Edits to a Three-Residue-Deep Question: How a Small Helical Binder Meets a HEPN Domain

The target was the SAV-6107-like HEPN domain-containing protein from Segniliparus, and the sequence used may be one domain of it. The binder was a 76-residue minibinder. The structures and the binding outcomes described here, however plausible, were all computed, and none was measured.

Target sequence: MKITRTFKHGAMTFVRGSKPGLCGELLRRADARLFAAMEPGDPLERFLRAYQAALGGAGALLVSVEQPGGRRADRNAWARLAKVPGFELWAQHFHRTSKMRALAQAGTADVPDEEQLHGFVRQVGEFLCDVEDFLRAGAGCGAVQSERERKTA

Starting binder sequence: MKEEKKEKVEELAKSSSSVEEFFSKFFKFFEENNDPELFIIYSEELDKFEDKFSGEKDVEKLFRKFDLELDLLLFS

Folding the sequences together gives this model.
Amino acid sequence: MKITRTFKHGAMTFVRGSKPGLCGELLRRADARLFAAMEPGDPLERFLRAYQAALGGAGALLVSVEQPGGRRADRNAWARLAKVPGFELWAQHFHRTSKMRALAQAGTADVPDEEQLHGFVRQVGEFLCDVEDFLRAGAGCGAVQSERERKTA
Amino acid sequence: MKEEKKEKVEELAKSSSSVEEFFSKFFKFFEENNDPELFIIYSEELDKFEDKFSGEKDVEKLFRKFDLELDLLLFS
């Protein structure tokens, strides 16, 4: 469950950003993929788009917290996300989902039905909000100050 | 320069006769260089690449398939 924080910015100077980095591009793609998953269509394709959105959100968070010279280990994103304070339960959830995704894509497990898809899409939306809150609190871009959910870790 | 990298990615598409060939070349080039700007260029130019291969059957489905495979390569 996300604890929503309303950031109150005083008179903030408008900062015109430079080109989006990898983090920003991953978030833009994640939003587009999640929107695509909401549209009517093949249930497997919708599931794959929603999962792809979640993976992109995790990637954006990991890119922002990992050192540039320290390349990511060859471990999957969910194992790495589990080490980020406040994201342990999301990581467990999506790690299980990754196994179901692989099985469904291989045809050895059922594709989620409409109700399950709707719930999953909502969960991914909540996750992406948590990722964006985390990044806003930690990025320093345009932020006045940060109080972070990760201080509970 | 980003323009130089963009020209290289466009050259991979131009030299390919199918979506599968394009993605095979792109995945290899991306893995060899491990350069996140290549991912950004691909993502920004996706519509152009789809148009280039629009004569191929099910081109949109193929791009969705390989787009997922790229994400899995990056984060799985």
């Amino acid at each position: 469950m996300k604890i929503t924080r309303t950031f109150k910015h005083g008179a903030m100077t408008f900062v015109r950003g430079s080109k989006p980095g990898l983090c920003g591009e991953l978030l833009r793609r994640a939003d587009a993929r999640l929107f695509a998953a909401m549209e009517p269509g093949d249930p497997l394709e919708r599931f794959l788009r929603a999962y792809q959105a979640a993976l992109g959100g995790a990637g954006a968070l990991l890119v922002s917290v990992e050192q540039p010279g320290g390349r990511r280990a060859d471990r999957n994103a969910w194992a790495r996300l589990a080490k980020v304070p406040g994201f342990e339960l999301w990581a467990q959830h999506f790690h299980r989902t990754s196994k179901m995704r692989a099985l469904a894509q291989a045809g050895t497990a059922d594709v989620p039905d409409e109700e399950q898809l709707h719930g999953f899409v909502r969960q991914v939306g909540e996750f992406l909000c948590d990722v964006e809150d985390f990044l806003r609190a930690g990025a320093g871009c345009g932020a006045v100050q940060s109080e972070r959910e990760r201080k509970t870790a | 320069m980003k323009e130089e990298k963009k020209e290289k990615v466009e050259e991979l598409a131009k030299s390919s006769s199918s979506v599968e060939e394009f993605f095979s070349k792109f995945f290899k080039f991306f893995e060899e260089n491990n350069d996140p700007e290549l991912f950004i260029i691909y993502s920004e130019e996706l519509d152009k690449f789809e148009d280039k291969f629009s004569g191929e059957k099910d081109v949109e489905k193929l791009f969705r398939k390989f787009d997922l495979e790229l994400d899995l390569l990056l984060f799985s």

The starting design was modelled with two of its helices against the target. From helix 3, the binder's Pro36, Phe39 and Ile40 met a patch around the target's Gly21, Leu22, Glu25, Leu26 and Arg29, while Ser43 hydrogen-bonded to the target's Glu25 and Arg28. Helix 4 mixed charge with grease. Its Arg64 paired with the target's Glu45, Asp67 with Arg29 and Arg33, and Asp71 with Arg29. Between them, Leu68 sat against the target's Leu48 and Gln52, and Leu72 against Leu55 and Arg101. Near the binder's C-terminus, Phe75 lay among the target's Leu26, Leu55 and Gly59.

The starting design was the first template. Each trial changed one or two residues of the current template, and edits were carried forward only when the result was predicted to bind better.

Trial 1 was L68Y/F75H. With these edits, the binder likely ranked far below the template. Leu68 had touched the target's Leu48 and Gln52, and Phe75 had filled a greasy spot by Leu26, Leu55 and Gly59 while its backbone bonded to that of Ala77. The model could not place the variant reliably, so its new contacts are unknown. Both edits brought polar groups to largely nonpolar surroundings, a probable cause, but the pair cannot be separated.

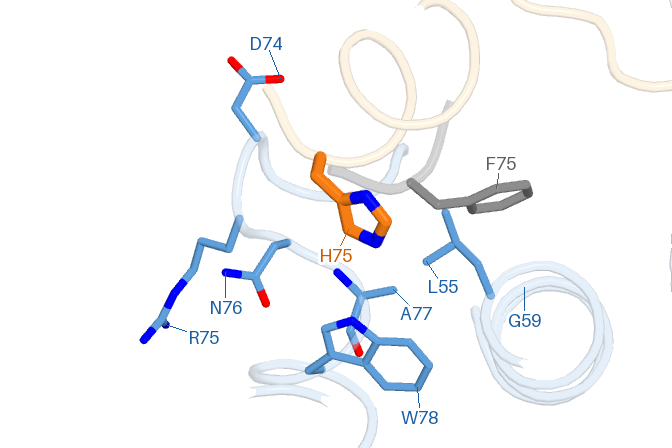
The F75H edit laid onto the earlier pose, with the old side chain in gray, the new one in orange and target residues, including Leu55, Gly59 and Ala77, in blue. Each close-up shows one of several predicted models, with close polar atoms joined by dashes; some don't hold up in repeat predictions, and the text doesn't count them.

Trial 2 was S43D, predicted to be a large loss for binding. Ser43, on helix 3, had hydrogen-bonded to the target's Glu25 and Arg28. No dependable pose emerged for Asp43. A negative charge beside Glu25 may have been repelled, and the nearby Arg28 evidently did not make up for it in the prediction.

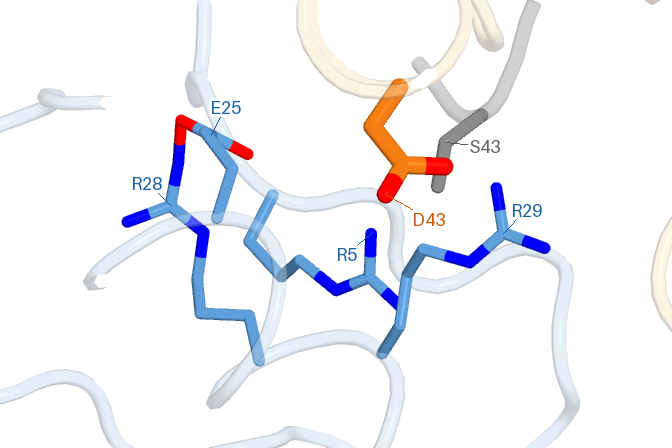
The S43D edit beside the target's Glu25, Arg28 and Arg29.

Trial 3 was S43Q/F75I. Predicted affinity for the target, with the template as reference, decreased greatly. Gln43 kept the polar character of Ser43 but was bulkier, while Ile75 kept the greasy character of Phe75 but lost its aromatic ring. Either change might have disturbed the fit. The variant's arrangement was too uncertain to show which mattered.

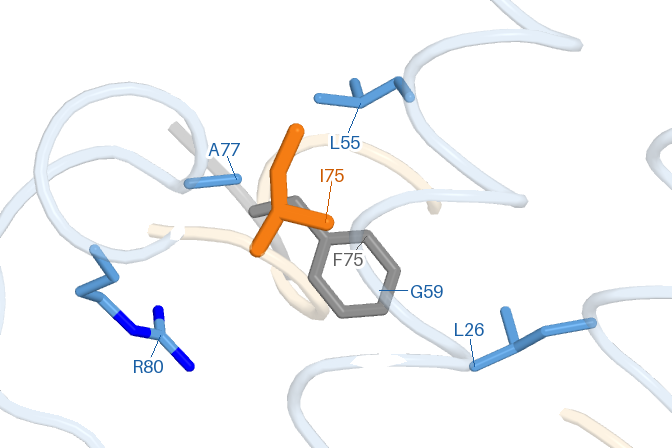
The F75I edit laid onto the earlier pose, near the target's Leu26, Leu55, Gly59 and Ala77.

Trial 4 was F39D. With it, the binder likely ranked far below the template. Phe39 had been a central greasy contact of helix 3, resting on the target's Leu22, Glu25, Leu26 and Arg29. Asp39 was smaller and charged, so it probably could not replace that contact with the two leucines, even with Arg29 close by. The model offered no reliable new placement.

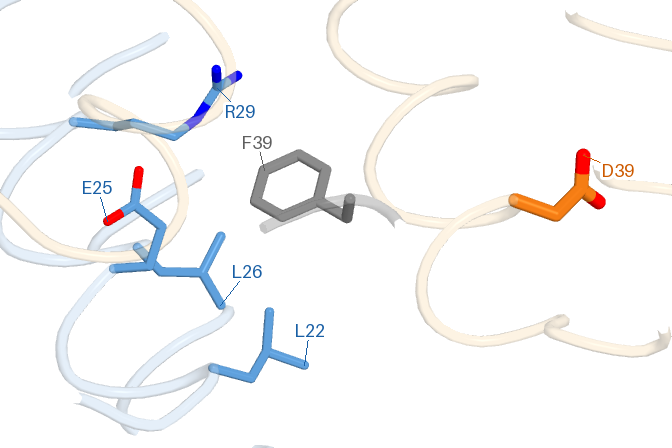
The F39D edit laid onto the earlier pose, facing the target's Leu22, Glu25, Leu26 and Arg29.

Trial 5 was K65P, a large loss for binding by prediction. Lys65 lay on helix 4 but had no lasting contact with the target, so no interface bond explains the result. Proline commonly disrupts helices, and this helix carried much of the interface. The likeliest reason is therefore damage to the binder's own shape, although the uncertain pose cannot confirm it.

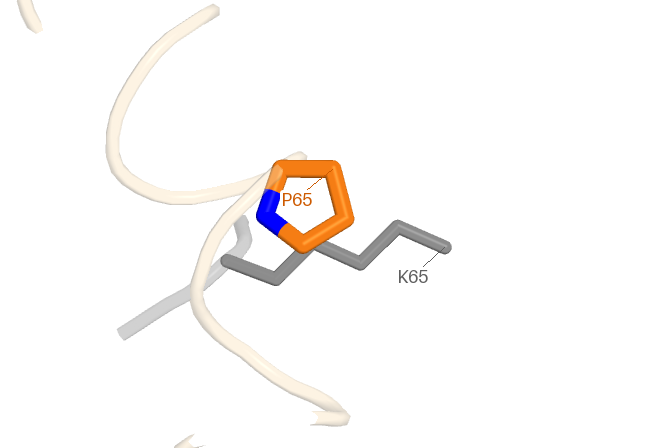
The K65P edit laid onto the earlier pose, with no target residue close enough to be drawn.

Trial 6 was D71S. The predicted affinity, measured against the template, fell greatly. Asp71 had formed a salt bridge with the target's Arg29 and a hydrogen bond with Gln52. Serine is polar but uncharged, so it could not keep the salt bridge, which is the probable reason for the drop. The model did not settle on a pose for the variant.

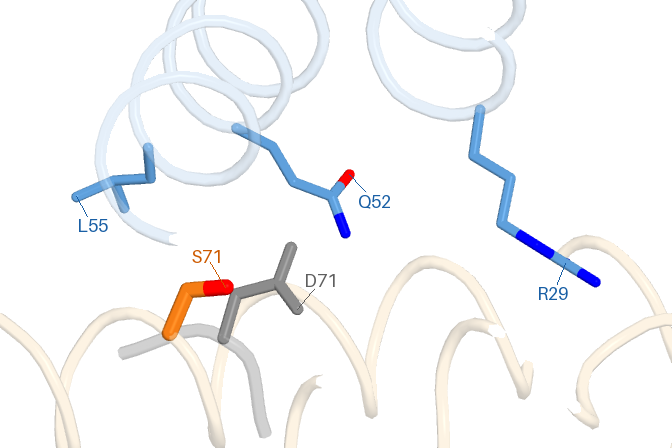
The D71S edit near the target's Arg29, Gln52 and Leu55.

Trial 7 was L68N/D71T. The binder with both edits likely ranked far below the template. Asn68 replaced a greasy side chain facing the target's Leu48 and Gln52 with a polar one, and Thr71 removed the charge that had paired with Arg29. Both changes plausibly hurt, but they came together and the variant had no dependable pose, so neither can be blamed alone.

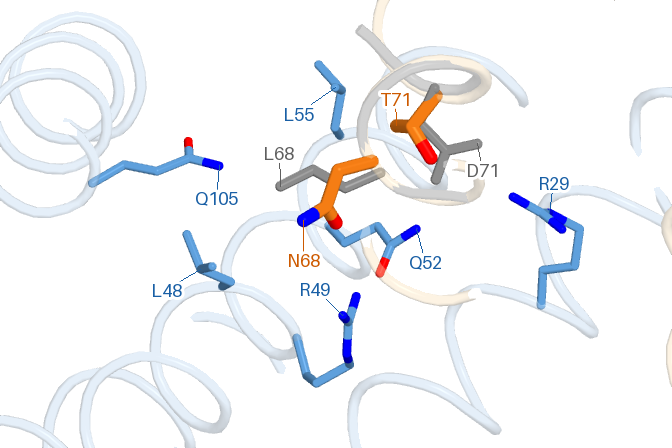
The D71T and L68N edits laid onto the earlier pose, near the target's Arg29, Leu48 and Gln52.

Trial 8 was D67E/L68F, predicted to be a large loss for binding. Asp67 had bridged the target's Arg29 and Arg33 and hydrogen-bonded to Gln52. Glu67 kept the charge on a longer side chain, and Phe68 kept the greasy character of Leu68 in a larger one. Since the chemistry was mostly preserved, size is the likelier problem, though the unreliable pose leaves open which edit was responsible.

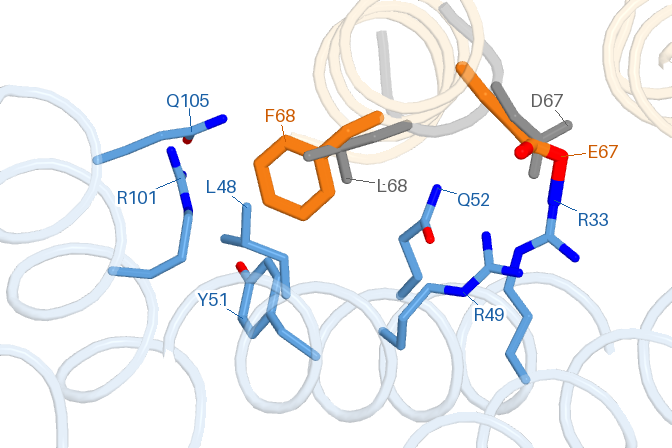
The L68F and D67E edits near the target's Arg33, Leu48, Gln52 and Arg101.

Trial 9 was L72P/S76K. Relative to the template, predicted affinity dropped greatly. Leu72 had touched the target's Leu55 and Arg101 from helix 4. Ser76, the last residue, had only slight contact with the target's Asp74, Arg75 and Asn76. Proline may have disturbed the helix as well as removing leucine's contact, and Lys76 added positive charge near Arg75. The two effects were not separated, and the new pose was not trustworthy.

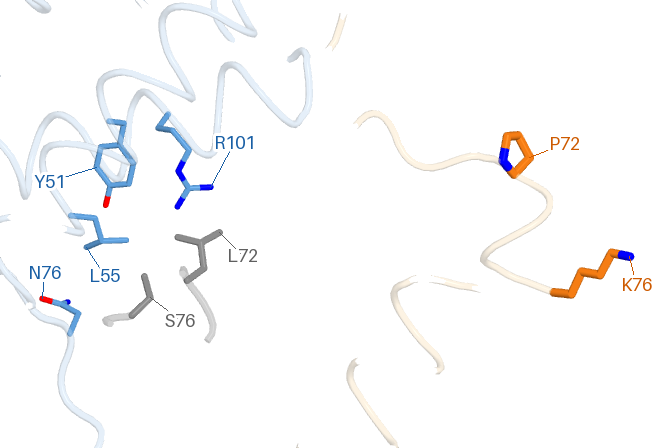
The S76K and L72P edits laid onto the earlier pose, near the target's Leu55, Asn76 and Arg101.

Trial 10 was L68A. With this edit alone, the binder likely ranked far below the template. Alanine is nonpolar like leucine but much smaller, so it probably left the surface by the target's Leu48 and Gln52 poorly filled. The model gave no firm placement, but here the predicted loss belongs to position 68 by itself.

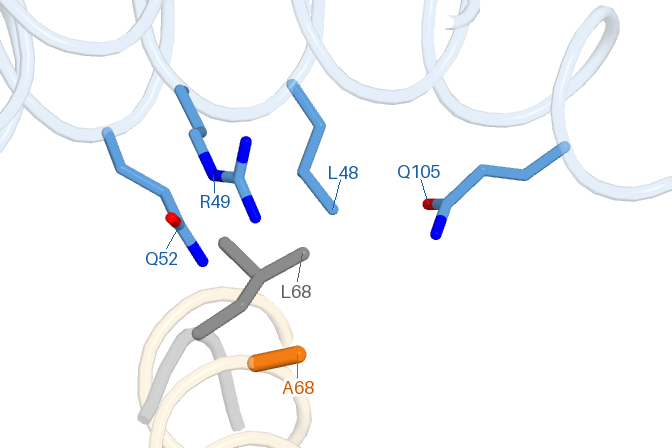
The L68A edit beside the target's Leu48, Arg49, Gln52 and Gln105.

Trial 11 was R64E, a large loss for binding by prediction. Arg64 had formed a salt bridge with the target's Glu45, while lying close to the like-charged Arg49. Glu64 reversed the charge, probably turning attraction to Glu45 into repulsion. Any benefit from the nearby Arg49 was not enough in the prediction, and no confident arrangement was found.

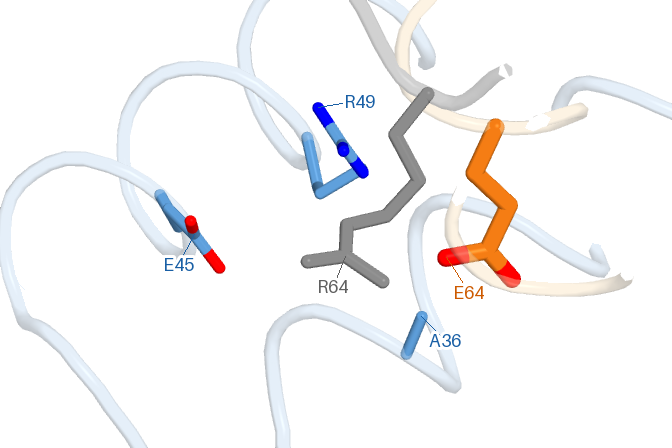
The R64E edit near the target's Ala36, Glu45 and Arg49.

Trial 12 was N34Q/F75W. Predicted affinity, with the template as reference, increased. Position 34, in a loop, had no lasting target contact before or after. Trp75 still touched the target's Leu26 and Gly59, gained contact with Ala77, and kept the backbone bond there, though it no longer counted Leu55 among its contacts. Elsewhere, the binder's Ile40 gained contact with Leu22. The larger aromatic side chain is a plausible source of the gain, but N34Q was not tested alone. Both edits entered the template.

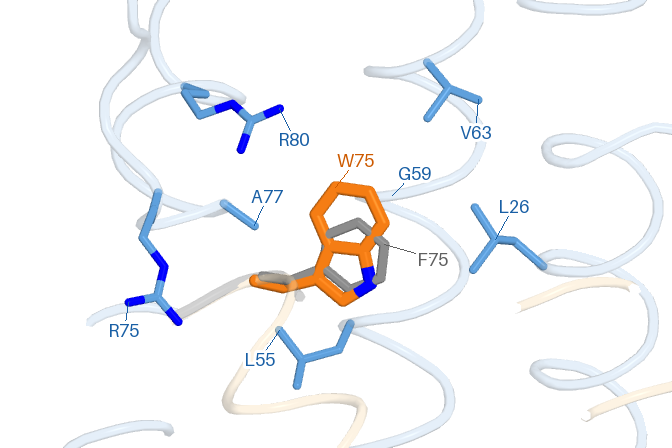
The F75W edit among the target's Leu26, Leu55, Gly59 and Ala77.

Trial 13 was D71L. With it, the binder likely ranked far below the new template. Asp71 was still bridging the target's Arg29 and hydrogen-bonding to Gln52. Leucine is of similar size but has no charge or polar group, so it could replace neither interaction. That probably explains the loss, though the variant's own pose was unreliable.

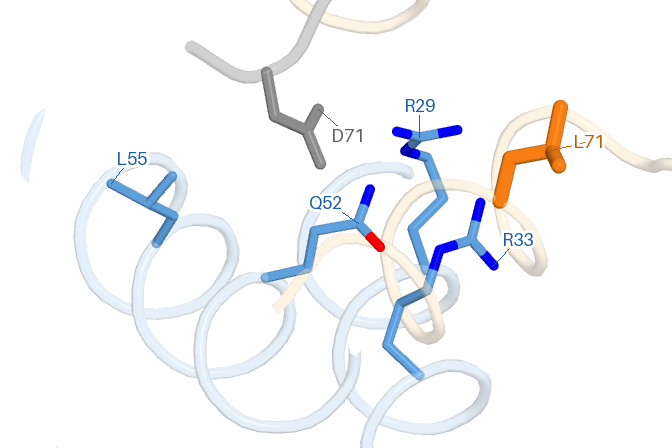
The D71L edit laid onto the earlier pose, near the target's Arg29, Arg33, Gln52 and Leu55.

Trial 14 was D67E/W75F, predicted to be a large loss for binding. This time the new contacts could be read. Glu67 kept its salt bridges with the target's Arg29 and Arg33 but lost the hydrogen bond from the binder's backbone to Gln52. Phe75 still bonded to Ala77 through the backbone and regained Leu55, but lost Leu26. The whole pose shifted, costing Phe39 its contact with Leu22 and Asp71 its salt bridge with Arg29. Those wider losses may explain the result, but not which edit caused them.

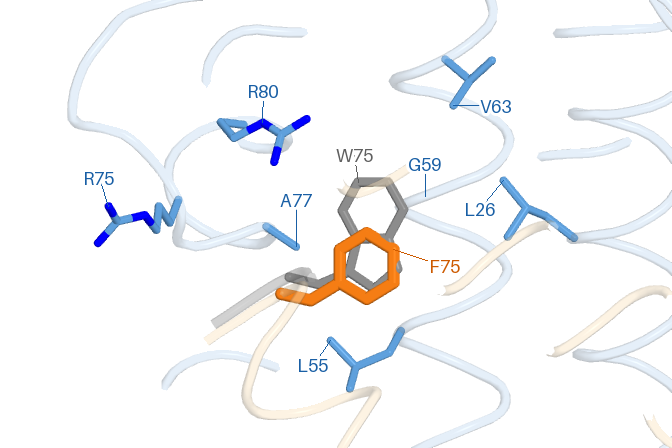
The W75F edit among the target's Leu26, Leu55, Gly59 and Ala77.

Trial 15 was K6R. The predicted affinity, compared with the template, increased. Residue 6 is on helix 1, and neither Lys6 nor Arg6 had a lasting contact with the target. The edit kept the positive charge, and the pose shifted somewhat, but the contacts do not explain the improvement. K6R joined N34Q/F75W in the template.

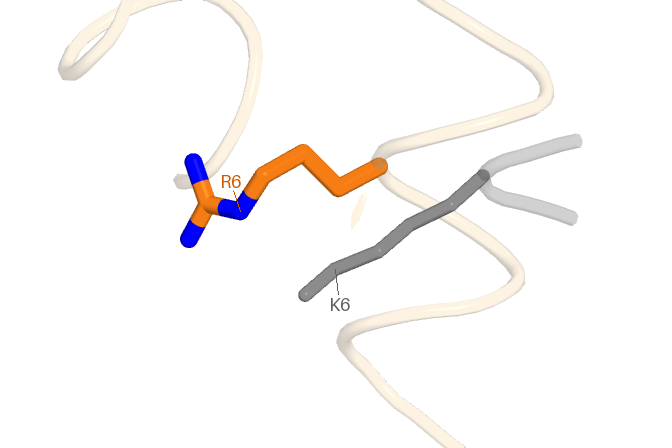
The K6R edit on helix 1, with no target residue close enough to be drawn.

Trial 16 was R64E/D71V. With both edits, the binder likely ranked far below the template. Glu64 again placed a negative charge near the target's Glu45, and Val71 removed the negative charge that had paired with Arg29. Losing two salt bridges is a reasonable explanation, although the shares are unknown and the model found no dependable pose.

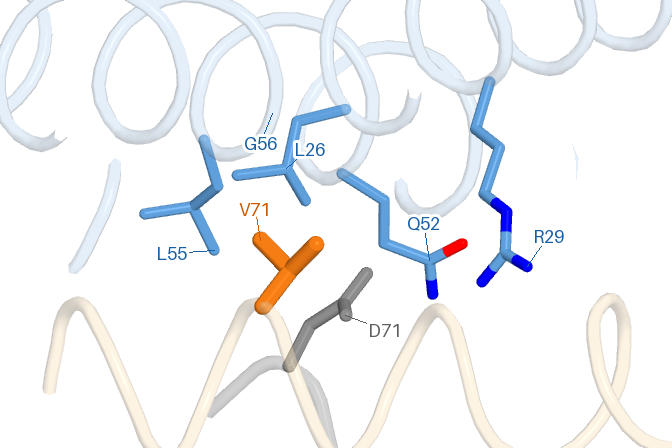
The D71V edit near the target's Leu26, Arg29, Gln52 and Leu55.

Trial 17 was Q34R/D67E, a large loss for binding by prediction. Arg34 reached the target's Arg75, setting two positive charges close together. Glu67 kept its salt bridges with Arg29 and Arg33 but lost the hydrogen bond to Gln52. The pose shifted: the binder's Lys2 gained a salt bridge with Glu25, while Ser43 lost its contacts with Glu25 and Phe39 its contact with Leu22. The gains evidently did not offset the losses, but the edits' effects remain entangled.

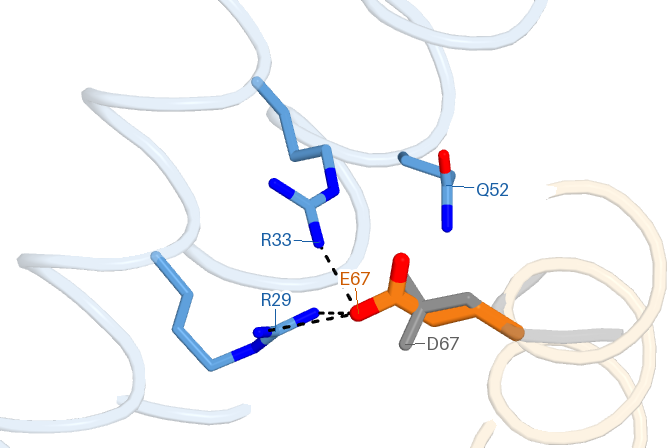
The D67E edit near the target's Arg29, Arg33 and Gln52.

The best design overall was therefore the template left by trial 15: the starting binder with K6R, N34Q and F75W. It was predicted to bind far better than the start, through a confidently modelled interface.

Final binder sequence: MKEEKREKVEELAKSSSSVEEFFSKFFKFFEENQDPELFIIYSEELDKFEDKFSGEKDVEKLFRKFDLELDLLLWS

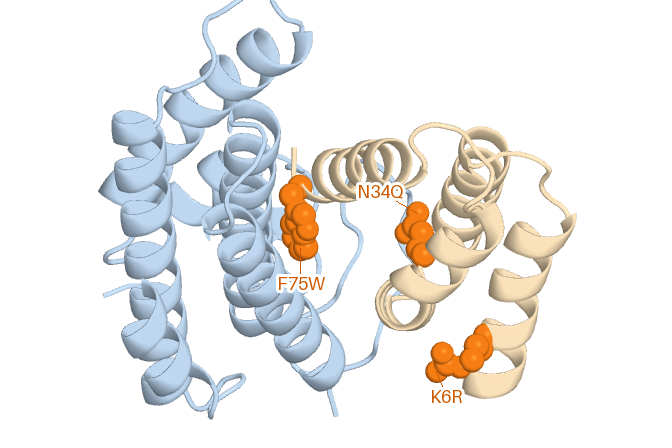
The whole final complex, with the target in pale blue, the binder in pale orange, and the side chains that differ from the start as orange spheres.

What this target appears to want is a greasy face framed by well-placed charges. On helix 3, the predictions favor a large nonpolar side chain at position 39, against the target's Leu22 and Leu26, and a small polar one at 43, beside Glu25 and Arg28. Aspartate failed alone at both, and glutamine at 43 failed only in a pair.

On helix 4, they favor a positive charge at 64 for Glu45 and aspartate at 71 for Arg29 and Gln52; every uncharged replacement tried at 71 scored far lower. Aspartate is also the safer choice at 67, facing Arg29 and Arg33, although glutamate was only tried alongside other edits. Leucine suits 68: alanine failed alone, while the larger or polar replacements failed in pairs. At 75, tryptophan looks best, with the caution that every edit there had a partner.

Proline is best avoided within helix 4, clearly at 65 and probably at 72. A positive charge at 34, near the target's Arg75, is also a doubtful choice. Finally, K6R is a reminder that a residue away from the interface can matter in the predictions for reasons the contacts do not show.